# Fitting a helical minibinder to a weevil papain-family protein

A histidine, flanked along its strand by an asparagine and an alanine, marks the site studied here. The target is a peptidase C1A papain C-terminal domain-containing protein from weevils (Curculionidae), possibly one domain of it, and the binder is an 87-residue minibinder.

Target sequence: MNKSDAFAIENSGESYVDIAEADEKGLELAIATLGPVAAAIDASKDGFQFYSDGIYYDPDCGRTQAEMNHAVLVVGYGQEPNGQKYWLVKNSYGPQWGIGGYVRMAKDANNHCGIANEASYPLV

Starting binder: MPRPPDLRFNRELKRAYLAEVARILKRHGASREEIADLYQASASAFIRLQRGLDADPEDIREVYRDPRRRRILEEGLRVLEELLRRQ

Here is the predicted structure of the unmutated complex.
């Protein structure tokens, strides 16, 4: 498989791979082929801060680079029986937050919270 | 608290910093779990400092409870400080 065809790889040098800005398909492929990916999001909304279950979606969540204020680890993705898609995201607020320390964030919802804006994977 | 800078102007700084973090992780022989957790904590520290926001100390406090993770994160933060001085 040619990874440059599947998600537009920016020239990141030898130490990490960038996923093209706002490319949720590129992010999906990177997770499936490389493993967990660090992503920047807007985590400022109360719905994120007090997340407890379900698929997180807030239409007011920031989607621009200037609105990114927190980094998380995207570890997977899935789809509910009702068709709603989500990213499986590990947060850093401890295991008591969210679902065992995880949040399901709306996927393929127009780059919700900017999740595909600054995704990267370290080449270690 | 000052207004955060536009992160788009800091792409070169992000590249330099996270590249050094990856090198630090490799030098320390970090496990897959350590790499994921410490890279994410390092990325979070970068974006918060670039935004001029109050740090969310929970990320950093959890890292600091493990002396090995603390040393690795602190090494990366020293690199970030040096890179910021050159801006």
């Amino acid at each position: 498989m040619n990874k440059s065809d599947a998600f537009a790889i920016e020239n990141s040098g030898e130490s990490y791979v960038d996923i093209a800005e706002a490319d949720e398909k590129g992010l999906e492929l990177a997770i499936a082929t490389l493993g967990p990916v660090a992503a920047a999001i807007d985590a400022s909304k109360d719905g994120f801060q007090f997340y407890s279950d379900g698929i997180y979606y807030d239409p007011d969540c920031g989607r621009t680079q200037a609105e990114m204020n927190h980094a998380v680890l995207v570890v997977g993705y899935g789809q509910e029986p009702n068709g709603q898609k989500y990213w499986l995201v590990k947060n850093s607020y401890g295991p008591q937050w969210g679902i065992g320390g995880y949040v399901r964030m709306a996927k393929d919802a127009n780059n919700h919270c900017g999740i595909a804006n600054e995704a990267s994977y370290p080449l270690v | 608290m000052p207004r955060p800078p536009d992160l788009r102007f800091n792409r070169e700084l992000k590249r330099a910093y996270l590249a050094e973090v990856a090198r630090i992780l490799k030098r320390h022989g970090a496990s897959r779990e350590e790499i994921a957790d410490l890279y994410q904590a390092s990325a979070s520290a970068f974006i918060r400092l670039q935004r001029g926001l109050d740090a969310d100390p929970e990320d950093i406090r959890e890292v600091y409870r493990d002396p090995r993770r603390r040393r690795i994160l602190e090494e990366g933060l020293r690199v970030l400080e040096e890179l910021l001085r050159r801006q």

Every complex here is a model, so structures and binding outcomes are computed rather than measured. Each design mutates the incumbent, the best binder so far, and is compared with it. Residues belong to the binder unless called the target's.

## Glu58Arg

Glu58, on helix 3, rests against the target's Tyr93. What does reversing its charge do?

Result: Computed binding goes up sharply, and this design becomes the incumbent. Arg58 keeps the tyrosine contact and hydrogen-bonds to target Gln49, probably because it offers both reach and donor groups. Asp56 and Glu62 also settle against that tyrosine, while Arg48 bonds to the backbone of target Asn69.

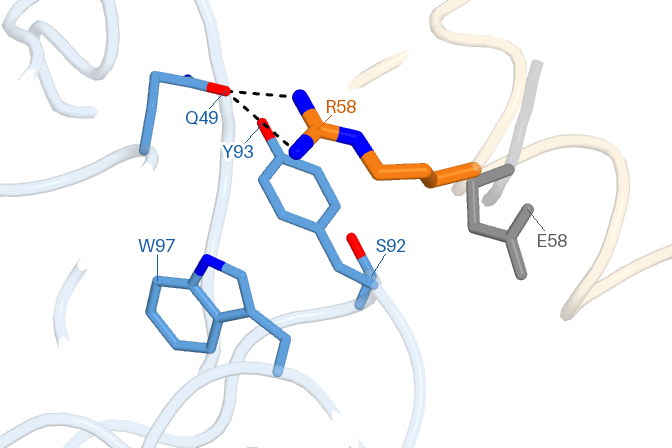
Glu58Arg near target Gln49 and Tyr93, with the old side chain gray, the new one orange and target residues blue. Here and below, any dashes link polar atoms that lie close in one sampled model; only those that persist from model to model count as bonds in the text.

## Ala36Val

Ala36, on helix 2, touches the target's Leu73. How does a branched side chain fare here?

Result: The design is expected to be a much weaker binder and is dropped. Valine still touches the leucine, but Tyr39 loses contact with target Tyr121. Extra bulk may displace the helix.

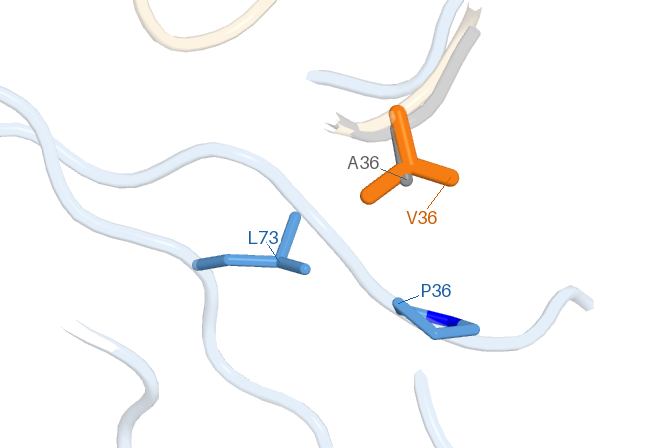
Ala36Val beside target Pro36 and Leu73.

## Arg23Asn/Ser44Met

Arg23, on helix 1, grazes target Ser15. Ser44, on helix 2, hydrogen-bonds to target His70 and the backbone of target Ala71. What follows from replacing both?

Result: Computed binding falls steeply, so the incumbent stays. Asn23 bonds to the target serine, but Met44 only packs where Ser44 bonded, and the contacts gained by Arg48, Asp56 and Glu62 vanish. The missing hydroxyl is a plausible cause, though neither mutation is tested alone.

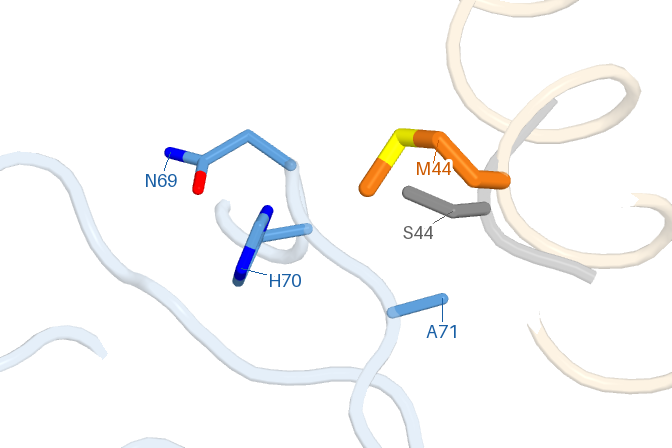
Ser44Met beside target Asn69, His70 and Ala71.

## Gln50Thr/Asp56Met

Gln50, on helix 2, has no lasting target contact, while the loop residue Asp56 leans on target Tyr93. How do threonine and methionine compare?

Result: Computed binding goes down, and the pair is discarded. Neither new residue holds onto the target. Arg51 loses its bond to the backbone of target Ala66, and Arg58 its bond to target Gln49, suggesting that the neighborhood shifts.

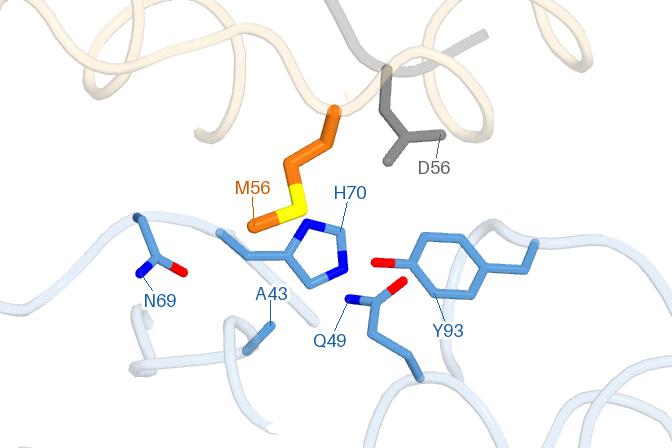
Asp56Met with target Gln49, Asn69, His70 and Tyr93.

## Ala36Leu/Gln50Asn

Ala36 meets target Leu73, and Gln50 has no steady partner. What if the first grows and the second shortens?

Result: A weaker binder is expected, and neither mutation is kept. Leu36 adds contacts with target Pro36 and Pro122, while Asn50 remains unengaged. Elsewhere, Arg32 bonds to target Tyr121 and Arg11 loses a salt bridge to target Glu21. Crowding at position 36 would fit the valine outcome too, but Asn50 could contribute.

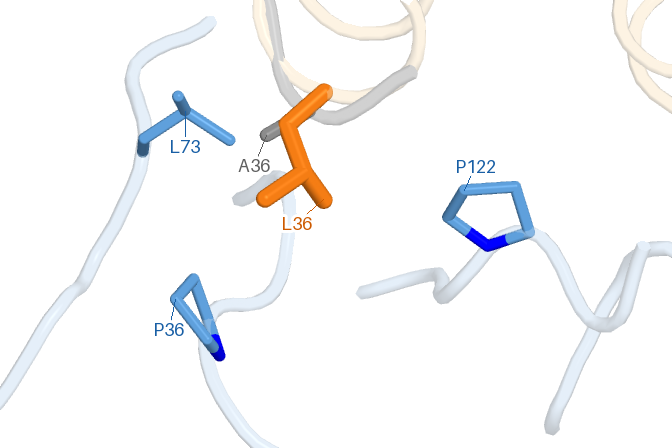
Ala36Leu among target Pro36, Leu73 and Pro122.

## Ile47Met

Ile47, on helix 2, sits against target Ala40 and Asn69. What does a longer, more flexible side chain bring?

Result: Computed binding drops, leaving the incumbent in place. Methionine additionally reaches target Met68 and His70, but Ser44 and Arg48 lose their bonds to the target backbone. Compact isoleucine may let these neighbors seat better.

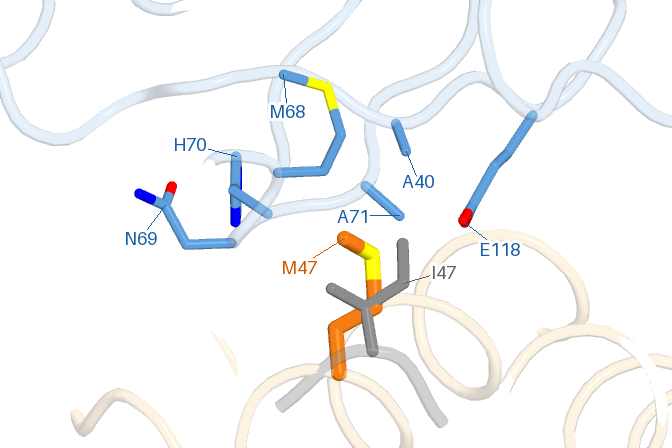
Ile47Met with target Ala40, Met68, Asn69 and His70.

## Ala43Thr

Ala43, on helix 2, only brushes target Ala71. What happens with threonine?

Result: This design is expected to be a stronger binder and takes over as incumbent. Thr43 packs against the alanine, probably filling a small gap. Arg58 gains a hydrogen bond to target Tyr93, while Asp56 eases away from it.

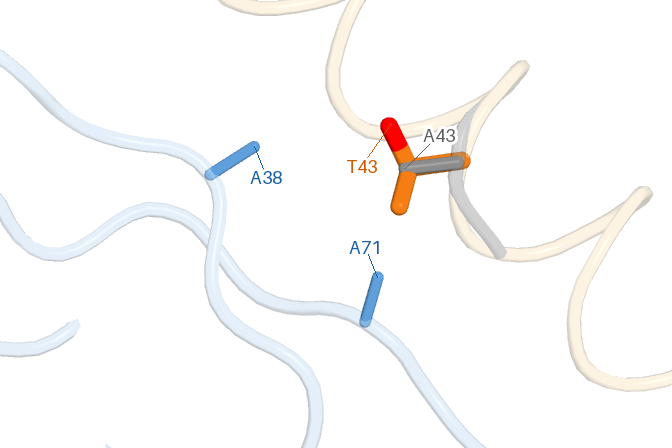
Ala43Thr beside target Ala38 and Ala71.

## Arg51Gln/Asp56Asn

Arg51, on helix 2, hydrogen-bonds to the backbone of target Gln65, Ala66 and Met68. Asp56 now just skims target Tyr93. How do two neutral amides perform?

Result: Computed binding goes down a long way, and both are set aside. Of those backbone bonds, Gln51 retains only the one to target Gln65. Asn56 bonds to the tyrosine, but Arg58 stops doing so. Losing arginine's spread of donors may matter, though the effects are not separated.

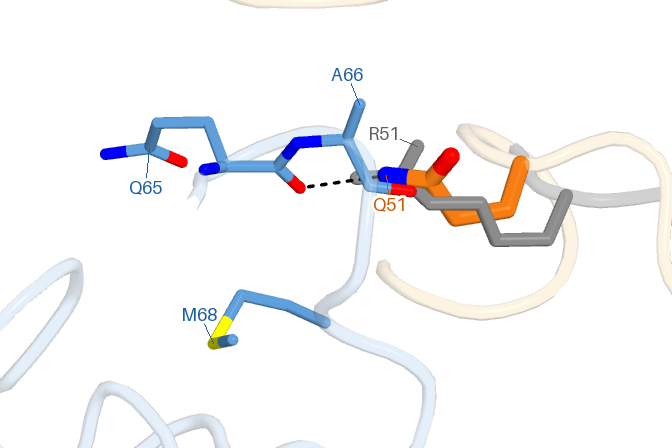
Arg51Gln facing target Gln65, Ala66 and Met68.

## Arg51Val

Arg51 again starts with its bonds to the target backbone. What if it alone changes, to valine?

Result: The design is expected to bind more weakly and is not retained. Valine has no side-chain donor and scarcely reaches target Met68 and Asn69. This single change supports the inference that arginine's hydrogen bonds help anchor helix 2.

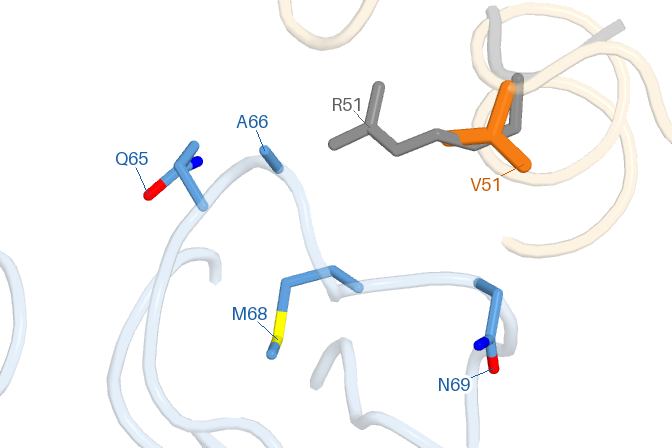
Arg51Val near target Gln65, Ala66, Met68 and Asn69.

## Arg58His/Asp59Phe

On helix 3, Arg58 hydrogen-bonds to target Gln49 and Tyr93, and Asp59 to target Ser92. What do two rings do here?

Result: Computed binding plunges, and the incumbent stands. Both rings touch target Ser92, and His58 also meets the tyrosine, but the original hydrogen bonds disappear. Ser44 lets go of the target too. New salt bridges from Arg11 and Arg15 to target Glu10 apparently cannot compensate.

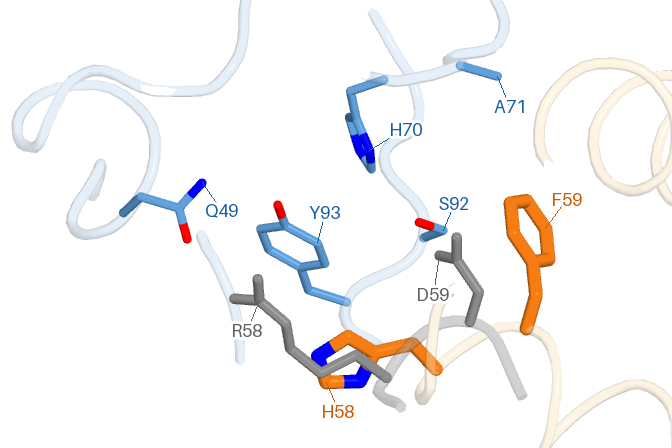
Arg58His/Asp59Phe with target Gln49, Ser92 and Tyr93.

## Glu62Asp

Glu62, on helix 3, lies against target Tyr93 and Gly94. Does one methylene make a difference?

Result: Down goes computed binding, so glutamate stays. Asp62 makes no lasting contact. Since the charge is unchanged, reach is the likely explanation.

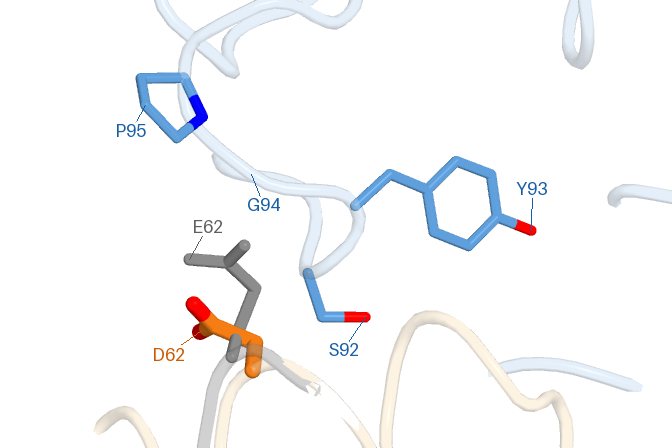
Glu62Asp beside target Tyr93, Gly94 and Pro95.

## Ser44Lys/Arg51Lys

Ser44 bonds to target His70 and Ala71, and Arg51 to the backbone of target Gln65, Ala66 and Met68. How does lysine behave at both positions?

Result: A far weaker binder is expected, and the pair is rejected. Lys51 keeps the bonds to target Ala66 and Met68, but Lys44 merely packs, and Arg48 loses its backbone bond. This echoes Met44 and suggests that long side chains suit position 44 poorly, though Lys51 may share the cost.

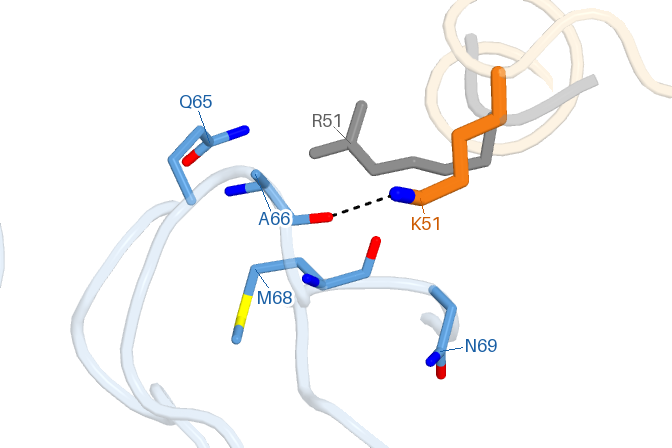
Arg51Lys facing target Gln65, Ala66 and Met68.

## Ala22Val/Tyr39Trp

Ala22, on helix 1, touches target Ser15. Tyr39, on helix 2, contacts target Ala38, Ser120, Tyr121 and Pro122, hydrogen-bonding to the serine. What comes of enlarging both?

Result: Computed binding goes up, making this the incumbent. Val22 adds contact with target Val124. Trp39 exchanges target Ala38 for Tyr16 and adds a bond to the backbone of target Ser120, while Arg15 draws back from target Tyr16. Fuller nonpolar packing probably helps, but neither mutation can be credited alone.

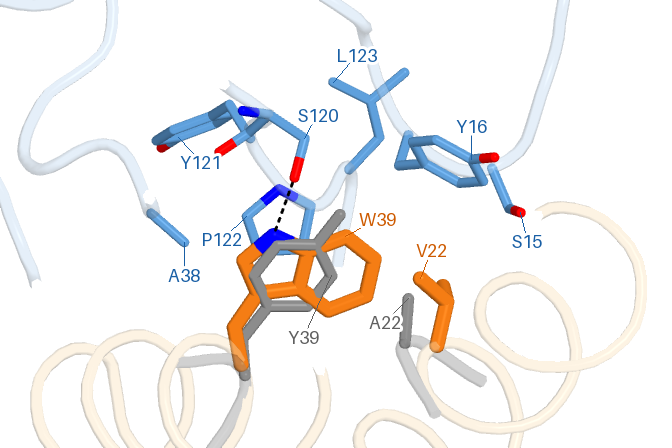
Ala22Val/Tyr39Trp with target Ser15, Tyr16, Ser120, Tyr121 and Pro122.

## Arg15Lys

Arg15, on helix 1, now lightly touches target Glu14 and Tyr16. What does another basic residue do?

Result: Computed binding is essentially unchanged, and Arg15 is retained. Lysine only grazes target Ser12 and Tyr16, so both side chains seem peripheral.

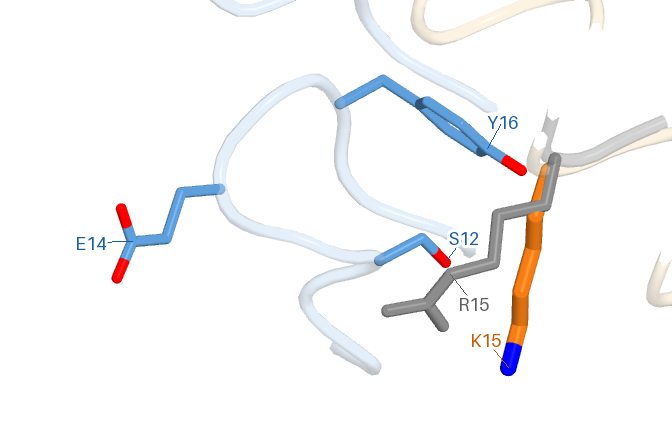
Arg15Lys near target Ser12, Glu14 and Tyr16.

## Ile35Val

Ile35, on helix 2, nestles against target Pro122 and Val124. What if it loses a carbon?

Result: The design is expected to bind about as well, and the incumbent remains. Valine keeps both contacts, suggesting that either branched side chain covers this patch.

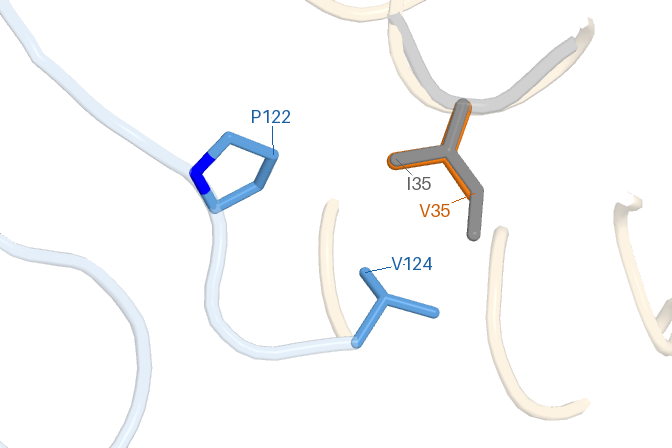
Ile35Val beside target Pro122 and Val124.

## Phe9Arg

Phe9, in a loop, rests on target Glu118. How does a positive charge fare near this acid?

Result: Computed binding holds roughly level, and the mutation is not adopted. Arg9 finds no steady partner, and Arg11 loses its salt bridge to that glutamate. The contacts do not explain why these losses cost so little.

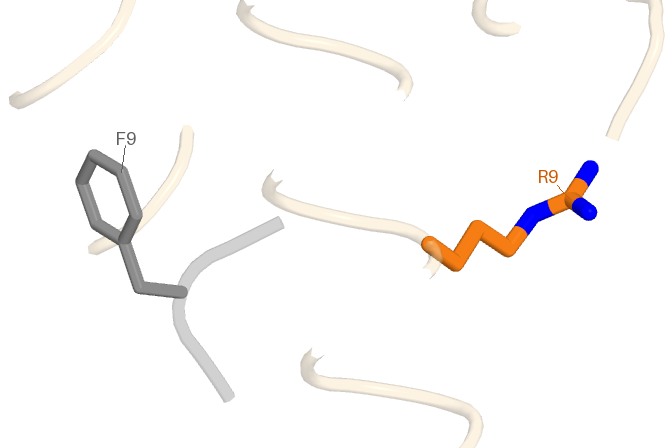
Phe9Arg, with the old binder laid onto the new pose and no target residue close enough to draw.

## What the target wants

The best design carries Ala22Val/Tyr39Trp/Ala43Thr/Glu58Arg. Its interface is modeled with confidence, and it is expected to be a much stronger binder than the start.

Final binder: MPRPPDLRFNRELKRAYLAEVVRILKRHGASREEIADLWQASTSAFIRLQRGLDADPRDIREVYRDPRRRRILEEGLRVLEELLRRQ

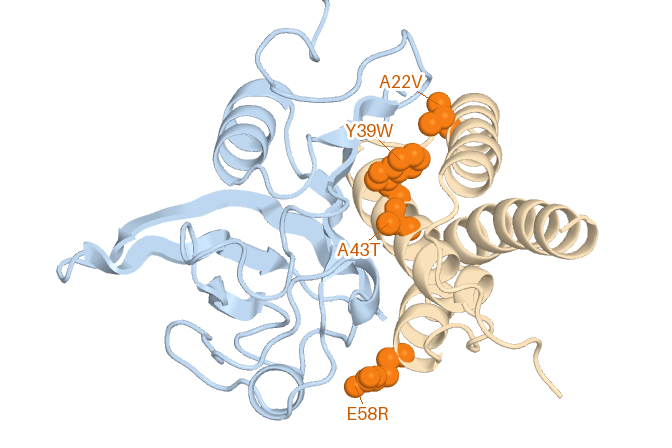
The final complex, with the target pale blue, the binder pale orange and side chains that differ from the start as orange spheres.

The predictions favor a closely fitted helix 2 along the target strand from Asn69 to Leu73: small Ala36, modestly larger Thr43, the hydroxyl of Ser44 and compact Ile47. Arg51 supplies donors to the target backbone. Gln40 and Arg48 also bond to that backbone, and Asp37 pairs with target Lys90, although these three were never varied.

Around target Tyr16 and Ser120 to Val124, the models favor Trp39 and Val22 together, with isoleucine or valine at 35. At target Gln49, Tyr93 and Gly94, they favor long polar side chains, namely Arg58 and Glu62. Positions 9 and 15 tolerate the substitutions tried.

The predictions argue against extra bulk at 36, long side chains at 44, methionine at 47, and shortening 51 or 62. Several designs that gain contacts while losing hydrogen bonds have lower computed binding, so added packing looks most useful when those bonds survive.